# Mutating a minibinder against Avd

The target was the bacterial diversity-generating retroelement protein Avd.

Target sequence: MWRSVLSGTRGFVLWQKAEDFTEYLFPIIDRFPKHEKFALCSQIKNTCYEVLKLIIRTNKSRQKTPGLYEIDTQLEMLRWLIRHSHRRKYLSHHSYETDAKRVDELGCIVGGLLKGS

Starting binder sequence: MSEEEKEIKKILDKIDDKLMDIIRDIDEILDELEGYPGNPIVKELKKILKELKEIQEIVYELIEKLQ

Structure prediction before any mutation:
Amino acid sequence: MWRSVLSGTRGFVLWQKAEDFTEYLFPIIDRFPKHEKFALCSQIKNTCYEVLKLIIRTNKSRQKTPGLYEIDTQLEMLRWLIRHSHRRKYLSHHSYETDAKRVDELGCIVGGLLKGS
Amino acid sequence: MSEEEKEIKKILDKIDDKLMDIIRDIDEILDELEGYPGNPIVKELKKILKELKEIQEIVYELIEKLQ
């Protein structure tokens, strides 16, 4: 099966948490000011889509390490975008703390996968 | 952070969340009124929005003091 490596405990958790975070985040950023719809909001959504795409592509690859580094890069960008959203006062403190923590969880899972690869 | 400070932060987080929701609601109303910029209601909504953002800054400062 193409997904056997990513269907391990950490691989399955990465996909599930990334999908769940995307579903959680989008309604929040949809309430950002209208002028951000095709700017900051679009960038956040595209970064989330890229993470999901990279998980799928890494699952299909024999060598997992390059894809895992690409995912980590996107998570760093996502972390910055969320912090920037909070600096602009688009996110409450609680929302920012929740979002940042969930991105950190994804990063930890990727880090664990990198150490096991 | 003491247990008392954690409880105060929880209350401030709730206030911050509600302020954000109200600010978003007013922004969305102002977006709907974009075609009517001379409407006196637009001026009043912008004044209210400014006051809410000032309160939001106070709440932000209080949360910062607890961290």

All structures and effects on binding here are computed predictions, presumably sensible estimates, and none was measured.

## Design 1: Y60->F

Y60->F, in the binder's second helix, left predicted binding about the same. The tyrosine had only grazed target H86, K89 and H93, and the phenylalanine settled against K89. The hydroxyl apparently contributed little, and the starting sequence remained the baseline.

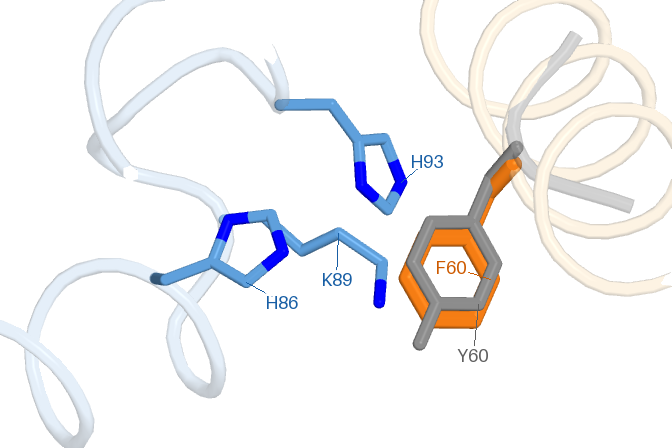
Y60->F beside target H86, K89 and H93, with the old side chain in gray, the new one in orange and target residues in blue. Dashes in these pictures mark polar contacts in a single prediction; the text goes by what most predictions agree on, which may be fewer bonds.

## Design 2: R24->W

R24->W, in the first helix, was predicted to weaken binding severely and was discarded. The arginine had lain against target R31 and P33, whereas the tryptophan variant could not be placed reliably on the target. A slender, flexible side chain may fit this spot in a way that a broad, rigid indole cannot.

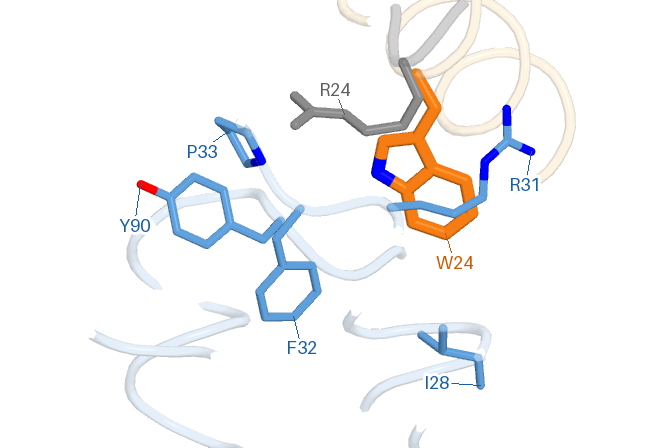
R24->W with target I28, R31, F32, P33 and Y90.

## Design 3: D25->L

The first-helix mutation D25->L brought a large predicted loss. The aspartate had formed a salt bridge with target R31, and with leucine no convincing binding mode emerged. Leucine offers a guanidinium group neither a countercharge nor a hydrogen-bond acceptor, which plausibly explains the cost. The binder kept D25.

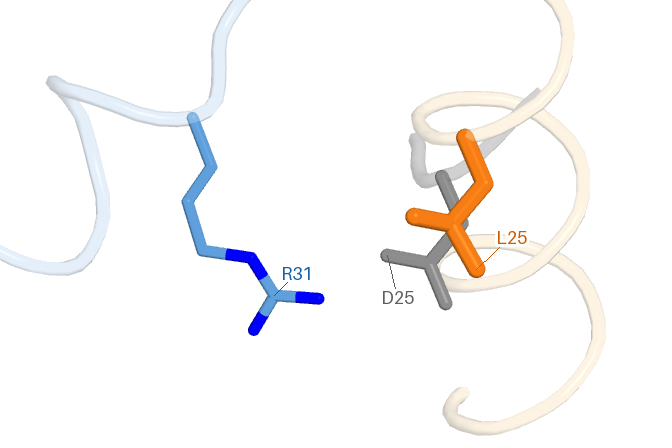
D25->L next to target R31.

## Design 4: D25->W

D25->W, at the same position, underperformed badly in silico and was dropped. Again the carboxylate that paired with target R31 was gone, and again the complex had no dependable geometry. That an aliphatic and an aromatic replacement fared alike suggested a need for the acid, although both also added hydrophobic bulk.

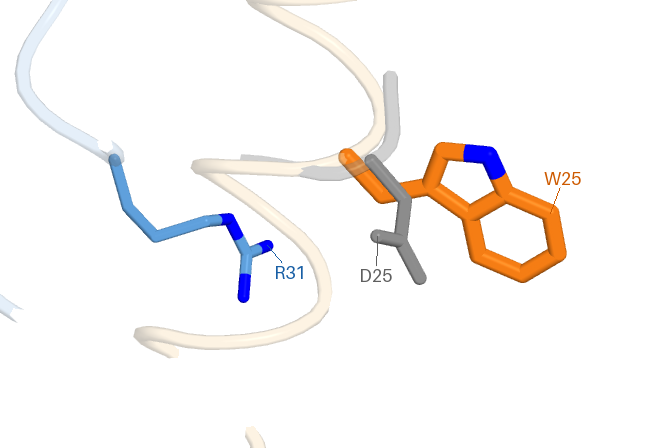
D25->W next to target R31.

## Design 5: D31->Q

D31->Q, toward the end of the binder's first helix, was expected to hurt binding. Both side chains rested against target K34, so the contacts alone did not explain the difference. Removing a negative charge near the lysine may have cost some electrostatic attraction, even without a defined salt bridge. The baseline was unchanged.

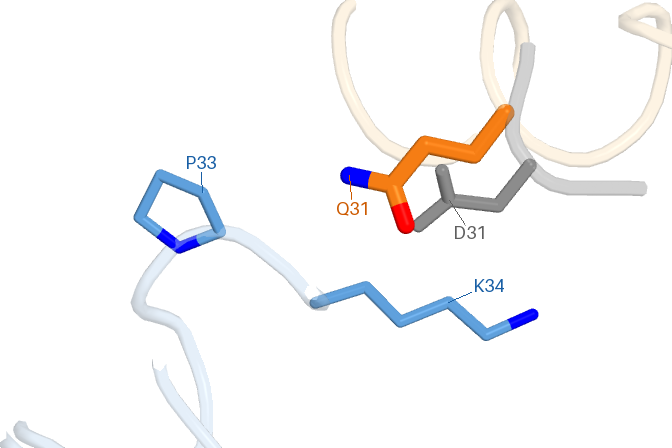
D31->Q near target P33 and K34.

## Design 6: Y60->W

Y60->W, in the second helix, was predicted to strengthen binding. Where tyrosine had merely brushed target H86, K89 and H93, tryptophan made solid contact with each. The larger indole probably spanned the histidine rings and the lysine's aliphatic stem better than the single ring of tyrosine or phenylalanine. This design became the baseline.

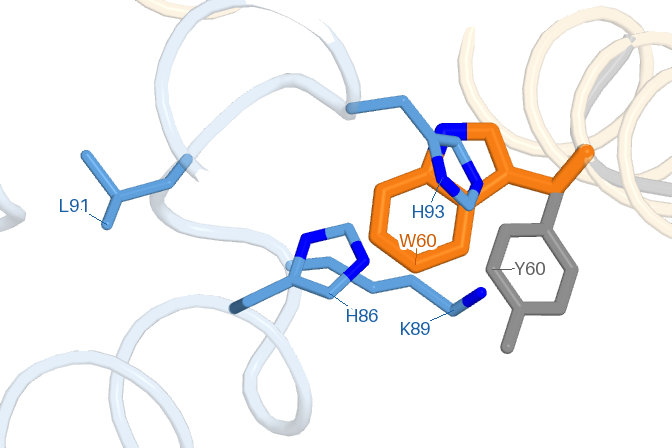
Y60->W among target H86, K89, L91 and H93.

## Design 7: D16->A

A steep predicted loss followed D16->A in the first helix. The aspartate had sat against target S92 and hydrogen-bonded to the backbone of H93. Alanine's methyl group cannot make that bond, and the variant had no well-defined placement, suggesting that this polar contact helped hold the helix in register. The mutation was not kept.

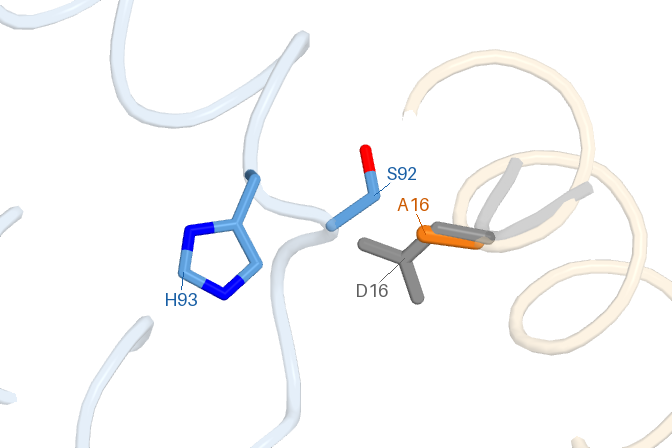
D16->A, with the variant laid onto the earlier design's pose, beside target S92 and H93.

## Design 8: M20->L

With M20->L, midway along the first helix, the binder outperformed the baseline in silico. Leucine touched the same target loop residues as methionine, Y90, L91 and S92, while binder Q56 gained a contact with target K89. The shorter, less flexible side chain may have seated the helices more snugly against the loop. L20 was carried forward with W60.

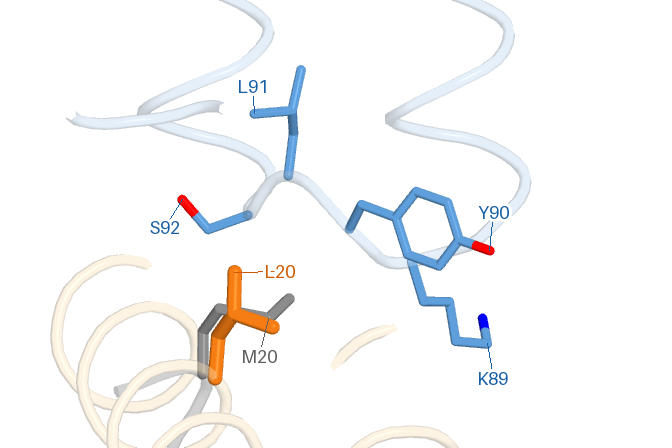
M20->L against target K89, Y90, L91 and S92.

## Design 9: L20->F

L20->F, at that same first-helix site, was predicted to impair binding greatly. Leucine had nestled against target Y90, L91 and S92, but phenylalanine left the binder's position uncertain. Since both methionine and leucine were accommodated, the likely problem was the size and flat shape of the ring. Leucine stayed.

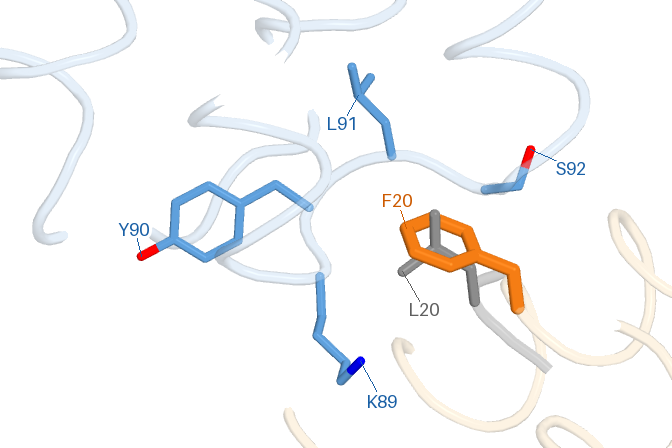
L20->F with target K89, Y90, L91 and S92.

## Design 10: Q67->K

Q67->K, at the binder's C-terminus, made no appreciable difference in silico and was not adopted. The glutamine had hydrogen-bonded to target E97 in the starting complex but hardly reached it in the current baseline. Lysine found no consistent partner despite its complementary charge, perhaps because the chain end was too mobile to support a salt bridge.

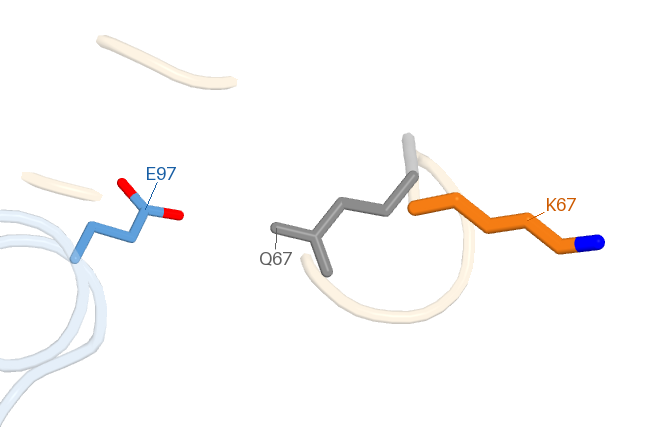
Q67->K and target E97.

## Design 11: Q56->D

The second-helix mutation Q56->D was expected to hurt binding substantially. Glutamine had leaned on target K89, while the shorter aspartate made no lasting contact with the target, so opposite charge did not buy a salt bridge. Aspartate's poor helix propensity and repulsion from neighboring binder E57 may have added to the penalty. The baseline retained Q56.

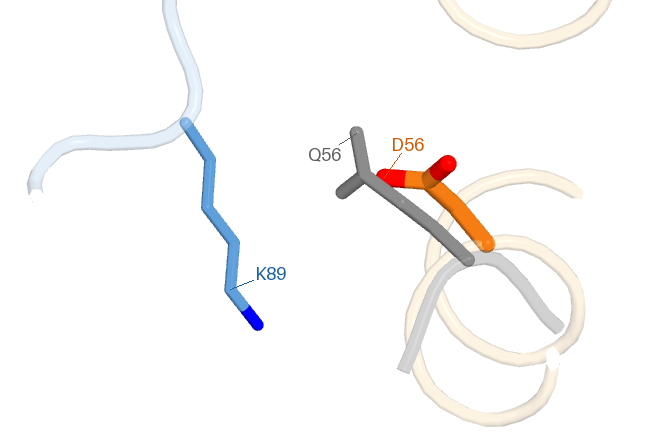
Q56->D and target K89.

## Design 12: D13->Y

D13->Y, in the first helix, gave a predicted gain. The aspartate had touched target H94 while sitting close to the like-charged E97. Tyrosine lay against target H93, H94 and E97 and hydrogen-bonded to that glutamate. Elsewhere, binder D16 gained contact with target H93, and binder K9 lost its salt bridge to E97.

Relief of charge repulsion and a broader contact surface presumably outweighed the lost bridge, though this one substitution could not separate the two effects. Y13 joined L20 and W60 in the baseline.

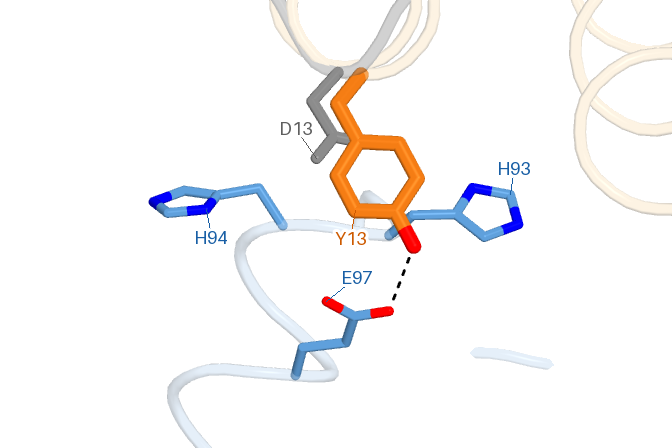
D13->Y alongside target H93, H94 and E97.

## Design 13: E34->D

Predicted binding was essentially unchanged by E34->D, at the end of the binder's first helix. The glutamate had formed a salt bridge with target K34, and aspartate, one methylene shorter, held no regular contact. That ion pair seemed to be worth little, as is common for solvent-exposed ones. The baseline kept its glutamate.

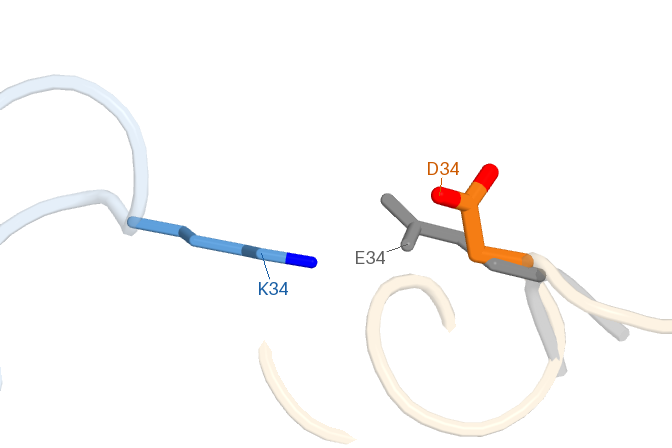
Binder E34->D and target K34.

## Design 14: E28->Q

E28->Q, in the first helix, was predicted to weaken binding and was set aside. The glutamate's salt bridge with target R31 gave way to a glancing contact. Because glutamine has nearly the same size and shape, the result pointed to the negative charge as the useful feature.

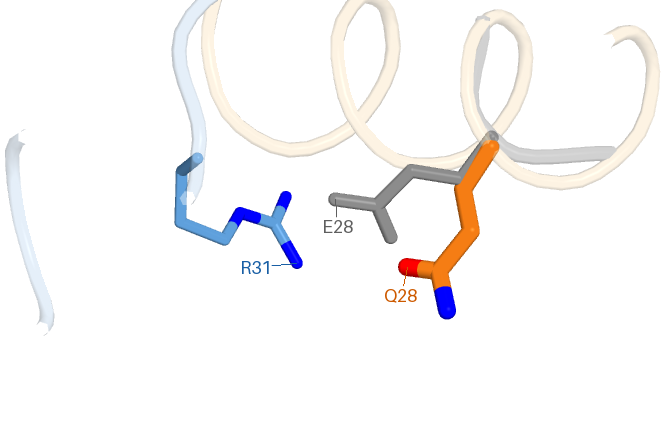
E28->Q beside target R31.

## Design 15: D16->R

The design carrying D16->R in the first helix underperformed the baseline by a wide margin in silico. By now the aspartate contacted target S92 and H93, hydrogen-bonding to both the backbone and the side chain of the histidine. With arginine, no trustworthy arrangement of the complex was found. Taken with the alanine result, this argued for a short hydrogen-bond acceptor here, and D16 stayed.

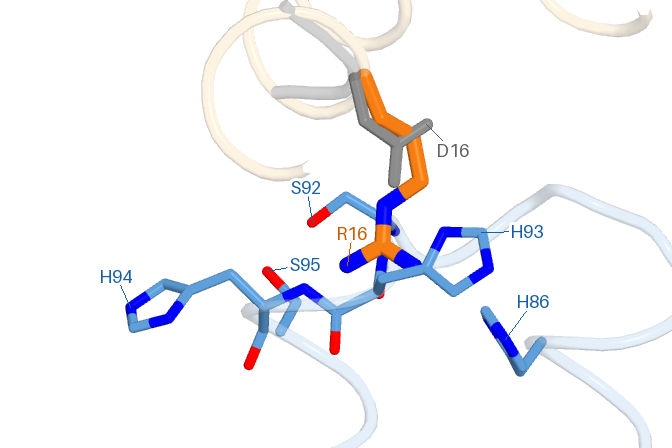
D16->R, with the variant superimposed on the earlier design's pose, among target H86, S92, H93, H94 and S95.

## Design 16: W60->Q

W60->Q, in the second helix, produced a large predicted loss. Glutamine hydrogen-bonded to target K89 and still met H93, but it gave up the indole's contact with H86, and binder D16 no longer sat as closely against target H93. A new hydrogen bond apparently could not replace the broad aromatic surface, so tryptophan was retained.

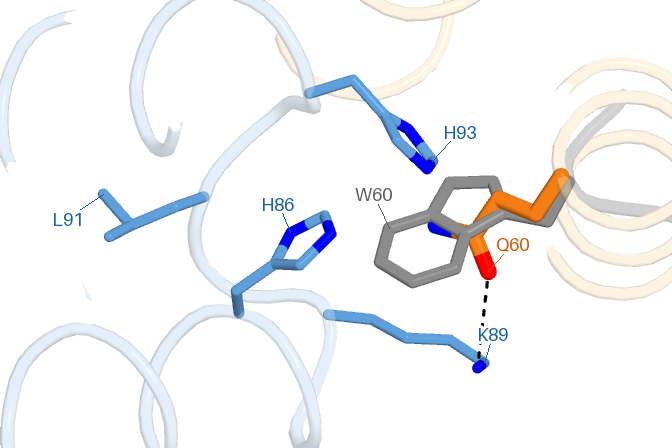
W60->Q among target H86, K89, L91 and H93.

## Design 17: D21->N

D21->N, in the first helix, was roughly neutral for predicted binding and was not carried forward. The aspartate's salt bridge with target R31 dwindled to a faint touch from asparagine. Binder D25 and E28 may have been enough to satisfy the arginine, although the contacts did not show why this acid mattered less than those.

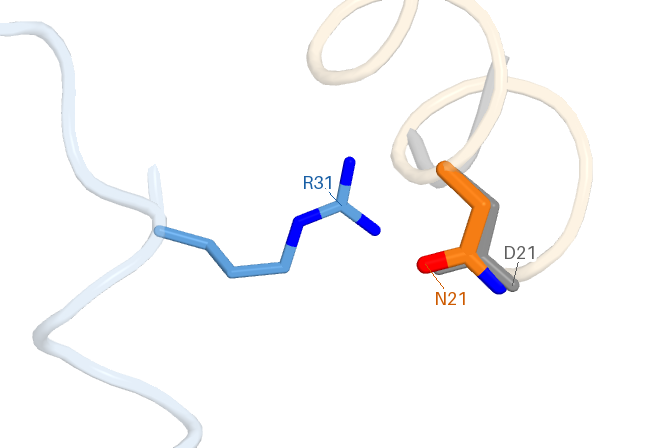
D21->N beside target R31.

## The final design

The best binder was design 12, which carried D13->Y/M20->L/Y60->W. It far outperformed the starting sequence in silico, and its interface was predicted with confidence.

Final binder sequence: MSEEEKEIKKILYKIDDKLLDIIRDIDEILDELEGYPGNPIVKELKKILKELKEIQEIVWELIEKLQ

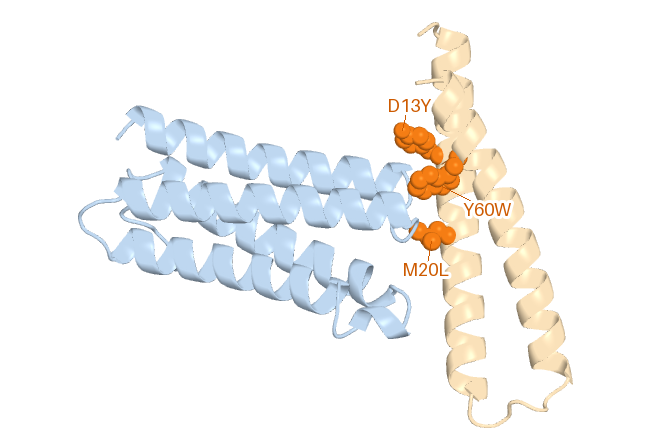
The whole final complex, with the target in pale blue, the binder in pale orange and the side chains that differ from the start as orange spheres.

## What Avd wants from a binder

The predictions favored close shape matching along the target stretch from H86 to E97. At binder position 60, tryptophan covered target H86, K89 and H93 better than a smaller ring or an amide. At position 13, tyrosine was preferred to an acid beside target H93, H94 and E97. Aromatic bulk did not suit every site, however: position 20, against target L91 and S92, favored leucine over methionine and did not tolerate phenylalanine. The same region called for aspartate at binder position 16, hydrogen-bonded to target H93, and for glutamine over the shorter aspartate at 56, next to target K89.

Around target R31, P33 and K34, the predictions mostly favored complementary charge. Acids were preferred at binder positions 25 and 28, facing the arginine, and at binder position 31, near the lysine, with binder R24 lying along target R31 and P33. The salt bridges from binder D21 and E34 each appeared dispensable, and the terminal position 67 accepted lysine without benefit.

The changes to avoid, by these predictions, were large rings at binder positions 20 and 24, hydrophobic residues at 25, neutral amides at 28 and 31, aspartate at 56, and loss of either D16 or W60.